# Nanobody changes against a thioredoxin-like protein

The target is a bacterial thioredoxin-like fold domain-containing protein.

Target sequence: MKIELYRTILCPRCLLVSRALQKIVAHSPHLELETIEVATNLMRTRKAGIKTVPTIKIGNDVLTGLILTPRMIHRFIEKHLQDNDSGPT

Starting nanobody, numbered sequentially along the chain: QVQLVESGGGLVQAGGSLRLSCAASGAIASKVFITWFRQAPGKEREFVAAVSSSGGITTYLPSVKGRFTISRDNAKNTVYLQMSSLKPEDTAVYYCGGFYLDYSRGGELYYYWGQGTQVTVSS

Here is the predicted structure of the unmutated complex.
Amino acid sequence: MKIELYRTILCPRCLLVSRALQKIVAHSPHLELETIEVATNLMRTRKAGIKTVPTIKIGNDVLTGLILTPRMIHRFIEKHLQDNDSGPT
Amino acid sequence: QVQLVESGGGLVQAGGSLRLSCAASGAIASKVFITWFRQAPGKEREFVAAVSSSGGITTYLPSVKGRFTISRDNAKNTVYLQMSSLKPEDTAVYYCGGFYLDYSRGGELYYYWGQGTQVTVSS
Repeated sequence: MKIELYRTILCPRCLLVSRALQKIVAHSPHLELETIEVATNLMRTRKAGIKTVPTIKIGNDVLTGLILTPRMIHRFIEKHLQDNDSGPT
Repeated sequence: QVQLVESGGGLVQAGGSLRLSCAASGAIASKVFITWFRQAPGKEREFVAAVSSSGGITTYLPSVKGRFTISRDNAKNTVYLQMSSLKPEDTAVYYCGGFYLDYSRGGELYYYWGQGTQVTVSS
């Protein structure tokens, strides 16, 4: 399952979310994390409709907010794991 | 409100040099992160180089690292892209783009774009 993180290196809150996602992906070999740096991917970020950072995206679903706790991140990922794991490969 | 204006594009022979400028104006111009992009005919716009608002942090597309230098003059709110050892593959429209991250509004992104300047490198 591919997880996208839209963030910028100059955003301290993004660093916390990045660390949380890296830990989750490290323990789950079926997860892939792609980190999209806004400064280097400005057009992609705009075309994806990203209006705030940090934003976590799985498929067409997004999780964004002023504060994204590890608990919120885990719940968002687990929601999509159940959907993907119960469907065809 | 921020405006970005590019200048310095033109025709240059392979191995030559060219300096692009991106002038930023507006009340928050000194706080805007400025990035150079390029778009060759029939290709997607790609990142070239970025510089922090302080001028202290730079990053480059690997294929231009060592040939291009990005710099910032905060007294003039202008970002420069010094291009050296130019190749025909560097032919593109070069855009300066930027963003402002508003922490007072929860990390909202505001996007800004210049009009683009043509760089043509003849073999």

Every structure and outcome here is a likely but unverified prediction, computed rather than measured.

## 1. Y111W

Would you expect Y111W, in CDR3, to loosen this binder's hold on the target? No, the predicted hold is about the same, so the starting design remains the current lead. Tyrosine packs against the target's helical L42 and R46 and hydrogen-bonds to its I50 backbone. Tryptophan keeps only L42, and the binder's R45 leaves target M43, suggesting that these lost contacts are dispensable.

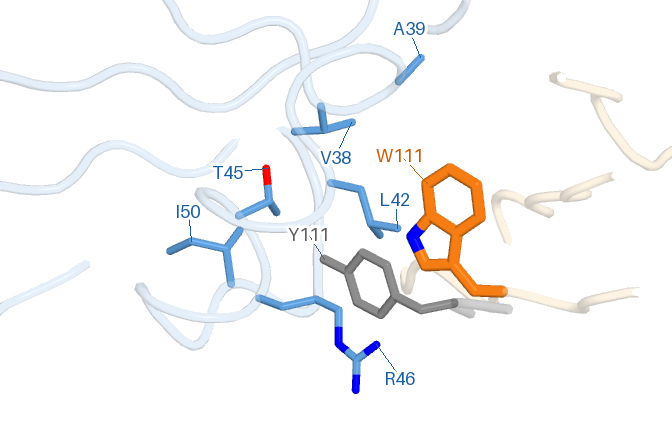
Y111W near target L42, R46 and I50, with the old side chain gray, the new one orange and target residues blue. Dashes in these pictures mark polar contacts in a single prediction; the discussion ignores those that don't recur across predictions.

## 2. L109E

Is L109E, in CDR3, predicted to raise affinity? No, it reduces modelled affinity and is set aside. Leucine rests against the target's V38 and V53 while its backbone hydrogen-bonds to target K51. With glutamate, no reliable binding arrangement emerges, probably because a charge is costly to bury against two valines.

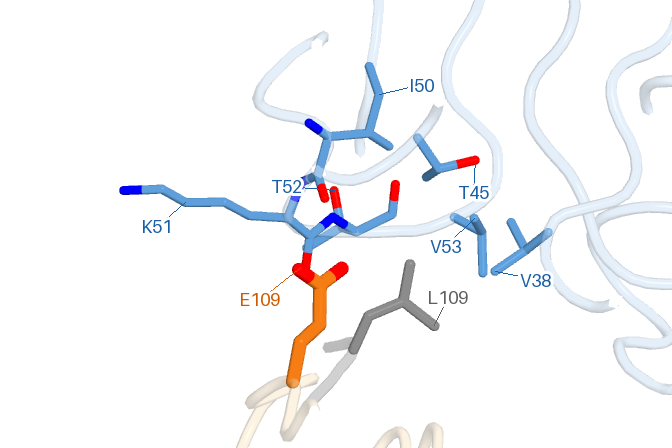
L109E overlaid on the earlier design's pose, near target V38, K51 and V53.

## 3. I57W

Assume I57W is introduced in CDR2. Is binding predicted to drop? No, it is predicted to rise sharply, and this variant becomes the current lead. Isoleucine only grazes the target's L10, whereas tryptophan reaches target I9 and A39. The broad ring likely covers exposed hydrophobic surface, outweighing a lost contact between binder R45 and target M43.

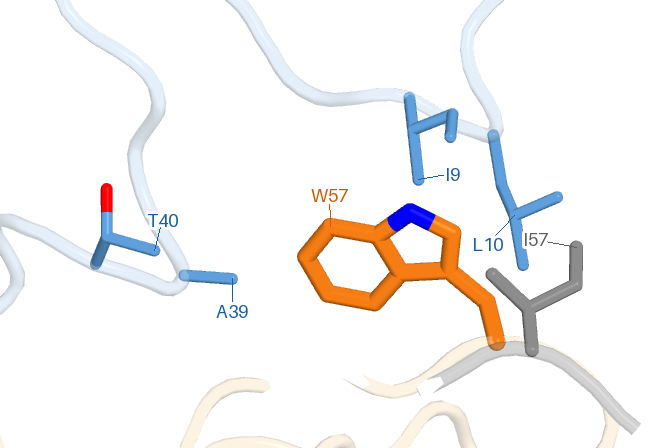
I57W among target I9, L10, A39 and T40.

## 4. G97V

Might the G97V variant, altered at the base of CDR3, be expected to bind more poorly? Yes, poorer binding is expected, so the lead stands. Valine presses against target L42, which glycine only skims. However, the binder's F99 loses L42, and its Y111 loses target T45 and the I50 hydrogen bond. The branched hydrophobic side chain may displace better-placed neighbors.

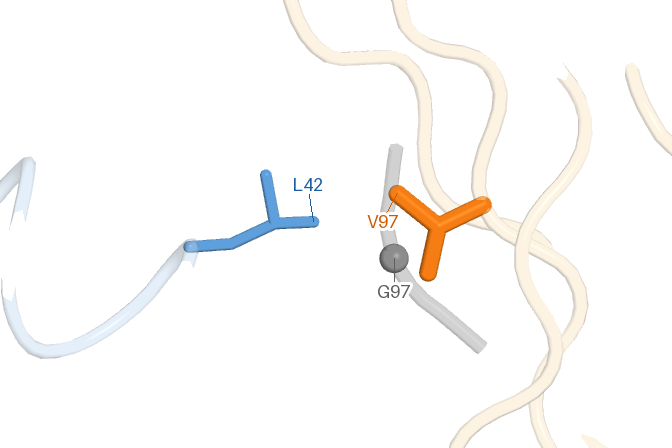
G97V beside target L42.

## 5. S52Q and F99L

Would you expect S52Q in CDR2, together with F99L in CDR3, to loosen the hold? Yes, the predicted hold loosens, and neither change is kept. Glutamine packs against target L10, which serine hardly reaches. Leucine retains phenylalanine's contacts with target V38, A39 and L42 but loses T8. The binder's L109 also gains target T52, while its Y111 loses R46. This variant alone cannot show which change is responsible.

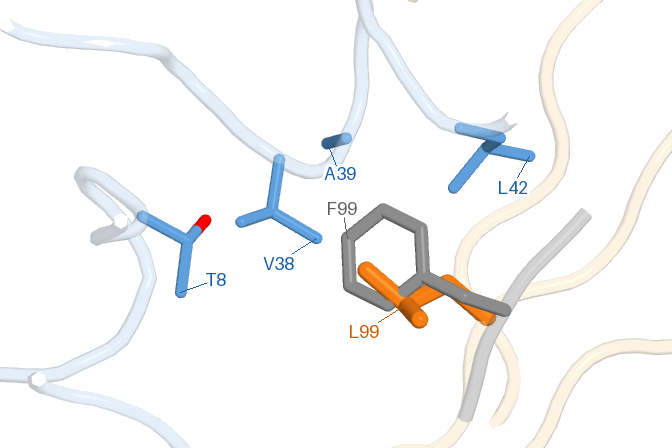
F99L among target T8, V38, A39 and L42.

## 6. G107T

Is G107T, in CDR3, a gain-of-affinity change in the model? No, predicted affinity is essentially unchanged, and glycine stays. Threonine preserves glycine's backbone hydrogen bond to target V53, packs against that residue, and adds hydrogen bonds to its backbone and to target R13. Binder R45 regains target M43, but binder L101 loses V53, so gains and losses may cancel.

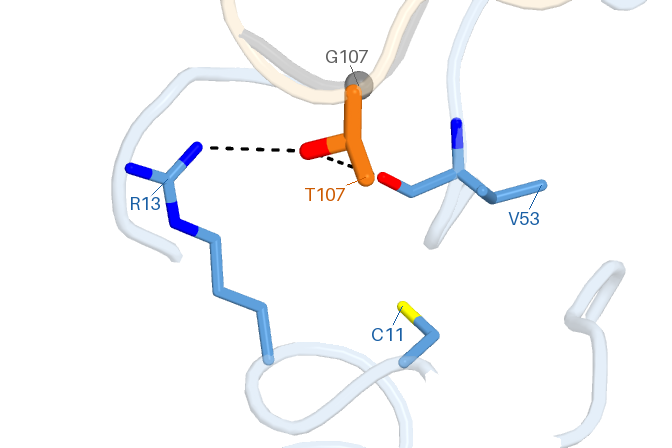
G107T near target C11, R13 and V53.

## 7. G98Y and F99L

Assume G98Y and F99L are both introduced in CDR3. Is binding predicted to drop? Yes, steeply, and the pair is discarded. In the current lead, G98 brushes target L42 while F99 covers T8, V38, A39 and L42. The variant has no dependable modelled placement. Crowding by tyrosine or loss of the phenylalanine ring could each contribute.

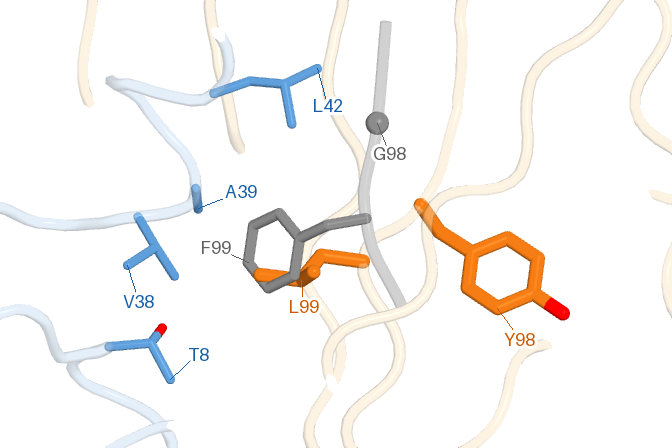
G98Y and F99L near target T8, V38, A39 and L42.

## 8. T35D

Might the T35D variant, altered in CDR1, be expected to bind more poorly? Yes, it should bind less well, so threonine stays. Threonine hydrogen-bonds to the backbone of target A39, whereas aspartate merely brushes A39 and L42. A charge without a partner probably suits this nonpolar spot badly, and renewed contact between binder R45 and target M43 does not compensate.

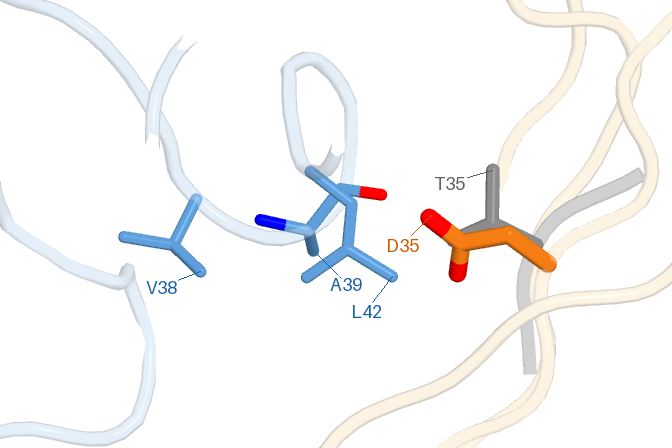
T35D beside target V38, A39 and L42.

## 9. F99L

Would you expect F99L alone to loosen the hold? Yes, the predicted hold loosens greatly, and the lead is retained. Phenylalanine spans target T8, V38, A39 and L42, but with leucine the model cannot place the binder confidently. The flat ring seems to fill this patch better. This change could account for both earlier paired losses, with S52Q perhaps softening one.

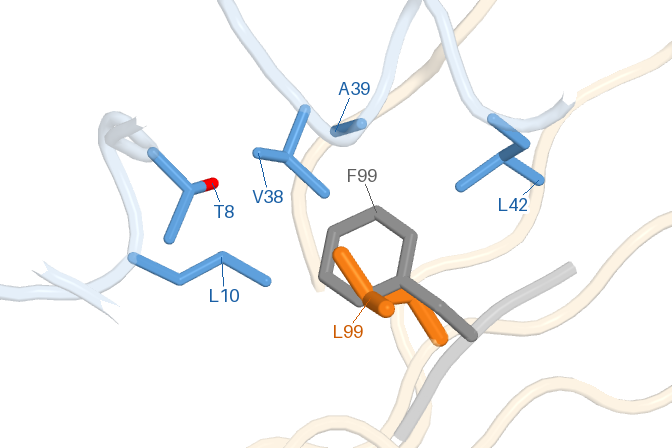
F99L near target T8, L10, V38, A39 and L42.

## 10. F99T

Is F99T predicted to be a gain-of-affinity change? No, it greatly reduces computed affinity and is not kept. Again, no trustworthy arrangement is found. Threonine is smaller and more polar than leucine, and probably cannot replace the ring against the target's V38, A39 and L42.

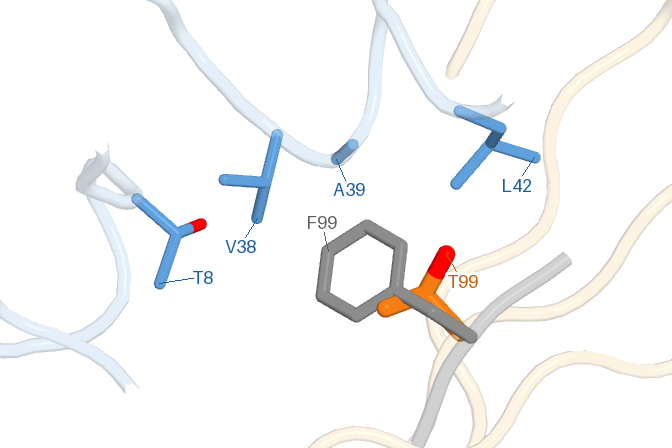
F99T near target T8, V38, A39 and L42.

## 11. F33N and Y103E

Assume F33N in CDR1 and Y103E in CDR3 are introduced together. Is binding predicted to drop? No, it is predicted to rise, and both enter the current lead. Asparagine keeps phenylalanine's contact with target L10, which the binder's S52 and W57 now also pack against. Glutamate trades tyrosine's hydrogen bond to the L10 backbone for a salt bridge with target R13. Either the charge pairing or the repacking could help.

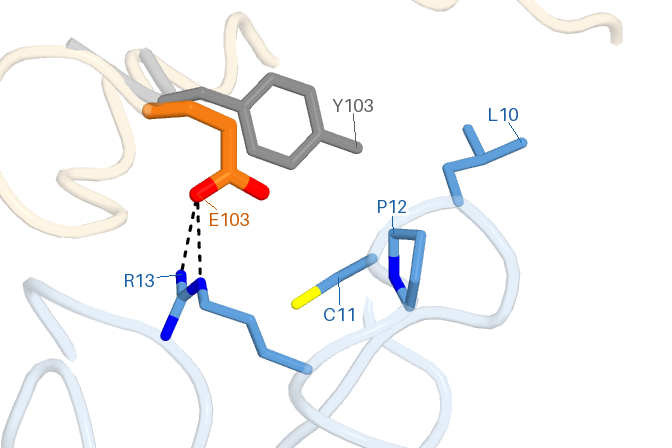
Y103E near target L10, C11, P12 and R13.

## 12. Y111F

Might the Y111F variant be expected to bind more poorly? No, it should bind better, and it becomes the current lead. Phenylalanine gives up the hydrogen bond to target I50 but still lies against L42, T45 and R46. Since tryptophan brings no gain here, a compact ring seems to fit this helix best, while tyrosine's hydroxyl may not repay the cost of shedding water.

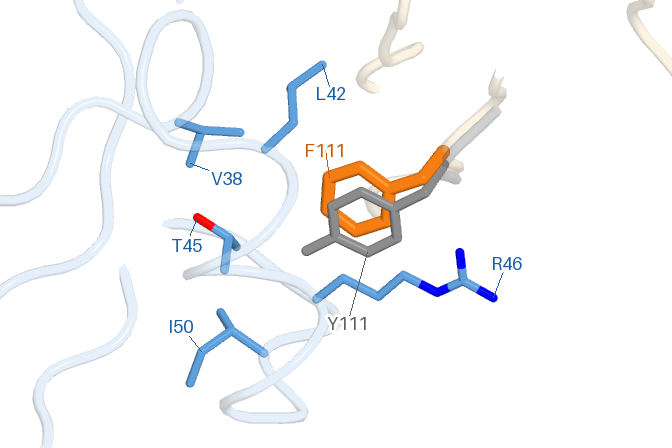
Y111F among target L42, T45, R46 and I50.

## 13. G97D

Would you expect G97D to loosen the hold? No, it tightens the predicted hold and is carried forward. Like glycine, aspartate only skims target L42. The binder's framework F37 gains target T40, while its F99 loses T8. Unlike valine, aspartate leaves F99 resting on L42, but the contacts do not clearly explain the gain.

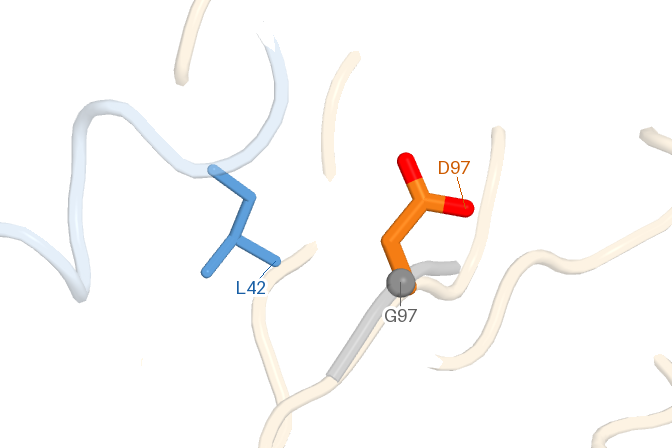
G97D beside target L42.

## 14. L109Y

Is L109Y predicted to improve affinity? No, modelled affinity falls sharply, so leucine stays. Leucine now contacts target V38, K51, T52 and V53. Tyrosine keeps the last three and the K51 backbone bond, adding target T45 and I50, with a hydrogen bond to I50. Yet it loses V38, as does binder F99, and binder L101 loses target C11. The larger ring likely disturbs CDR3's fit.

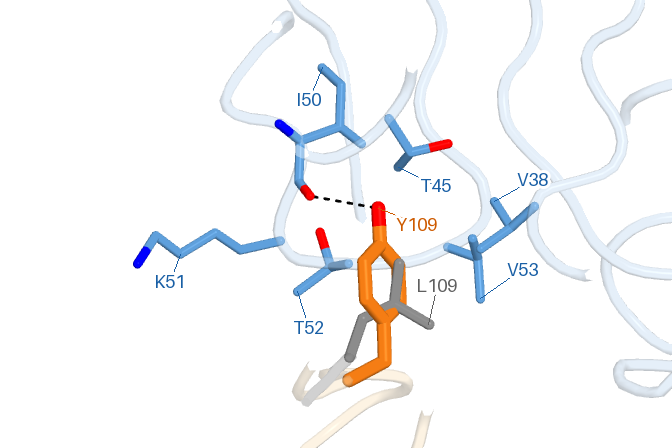
L109Y among target V38, T45, I50, K51, T52 and V53.

## 15. E103I

Assume E103I is introduced. Is binding predicted to drop? No, it is predicted to stay about level, and the lead keeps glutamate. Isoleucine gives up the salt bridge to target R13 and only grazes L10 and R13. The bridge therefore seems to add little, and may not explain the gain from F33N with Y103E.

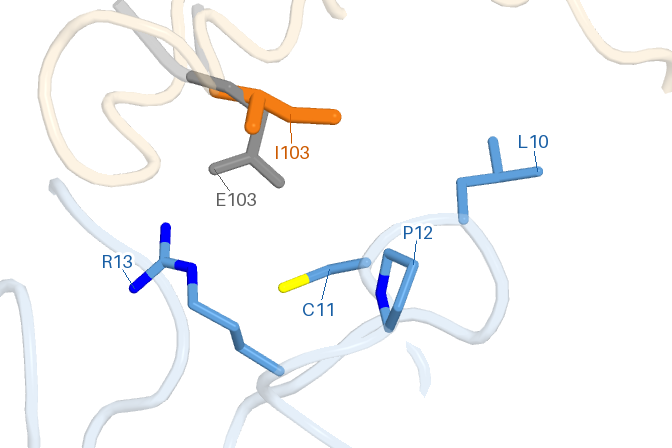
E103I near target L10, C11, P12 and R13.

## 16. T35Y

Might the T35Y variant be expected to bind more poorly? Yes, far poorer binding is expected, and the lead stands. Threonine bonds to the target's A39 backbone, whereas tyrosine yields no convincing placement. Its ring is probably too bulky. Taken with T35D, this suggests a need for a small, neutral hydrogen-bond donor.

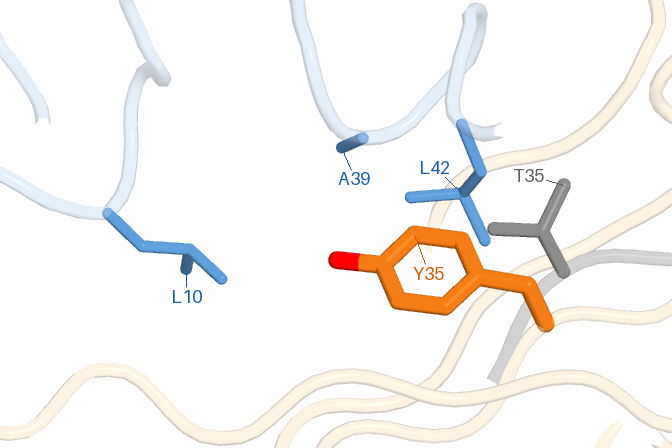
T35Y near target L10, A39 and L42.

## 17. F99I and L109I

Would you expect F99I with L109I to loosen the hold? Yes, the predicted hold weakens, and neither change is adopted. I99 still meets target V38, A39 and L42, and I109 retains all of leucine's partners, although binder S52 loses target L10. Side-chain shape may matter more than which residues touch. Losing the ring at 99 fits earlier results, but the two effects cannot be separated.

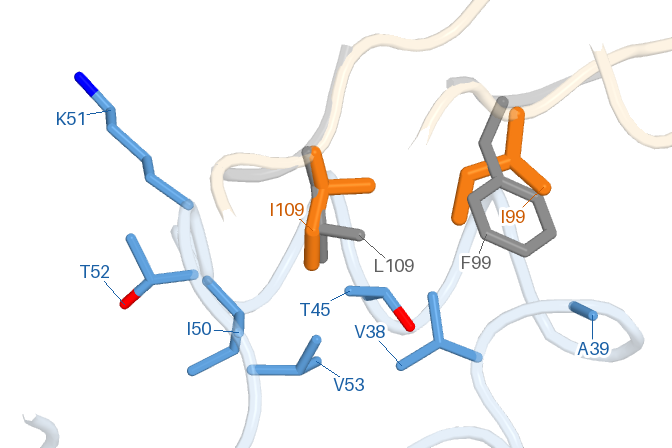
F99I and L109I near target V38, A39, K51, T52 and V53.

## 18. L109P

Is L109P a gain-of-affinity change in the model? No, it greatly reduces predicted affinity and is dropped. Of leucine's target partners, proline keeps only T52. It has no backbone NH to donate, which plausibly explains the lost hydrogen bond to target K51. Binder F99 gains target L10, but binder L101 loses C11.

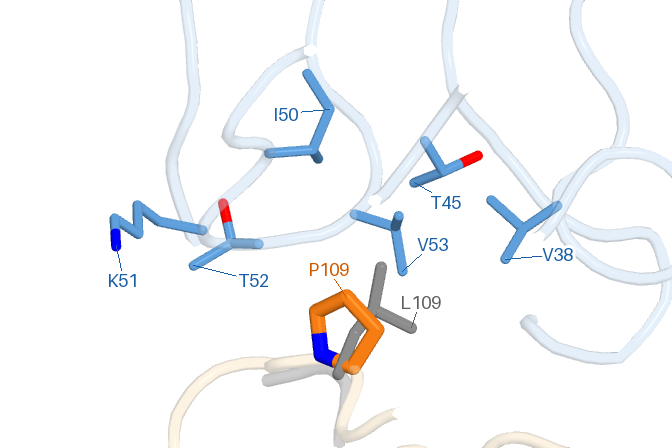
L109P near target V38, K51, T52 and V53.

## What this target wants from a binder

The best design overall is variant 13, which carries F33N, I57W, G97D, Y103E and Y111F. It has a confidently modelled interface and is predicted to bind far better than the start.

Final sequence: QVQLVESGGGLVQAGGSLRLSCAASGAIASKVNITWFRQAPGKEREFVAAVSSSGGWTTYLPSVKGRFTISRDNAKNTVYLQMSSLKPEDTAVYYCDGFYLDESRGGELYFYWGQGTQVTVSS

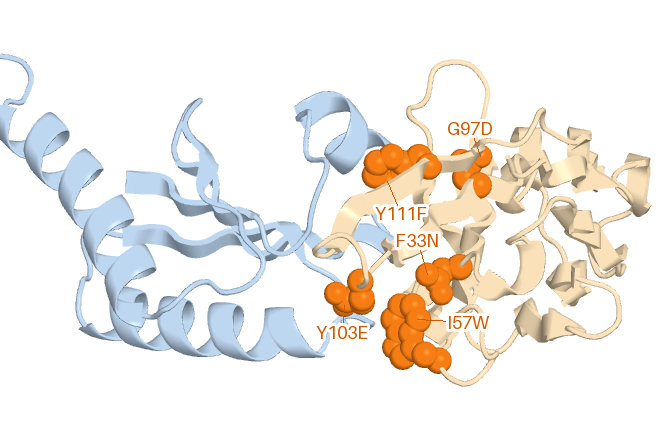
The whole final complex, with the target pale blue, the binder pale orange and side chains that differ from the start as orange spheres.

The predictions favor well-fitted hydrophobic side chains. The binder's W57, the largest gain, covers target I9, L10 and A39. Its F99 sits against V38, A39 and L42, and its F111 lies along L42, T45 and R46. Leucine suits binder position 109, meeting target V38 and K51 through V53. Framework F37, F47 and W113, never varied, complete the packing around the target's T40, L42 and M43.

Among polar features, the predictions favor binder T35 bonding to the target's A39 backbone, and keep the backbone bonds from binder 107 and 109 to target V53 and K51. Aspartate is favored at binder 97 for unclear reasons. N33 is supported only as part of a pair, and the salt bridge from E103 appears optional.

The predictions disfavor smaller nonaromatic side chains at binder position 99, aspartate or a bulky ring at 35, valine at 97, and glutamate, tyrosine or proline at 109. Extra contacts are not expected to help when they displace neighbors that already fit.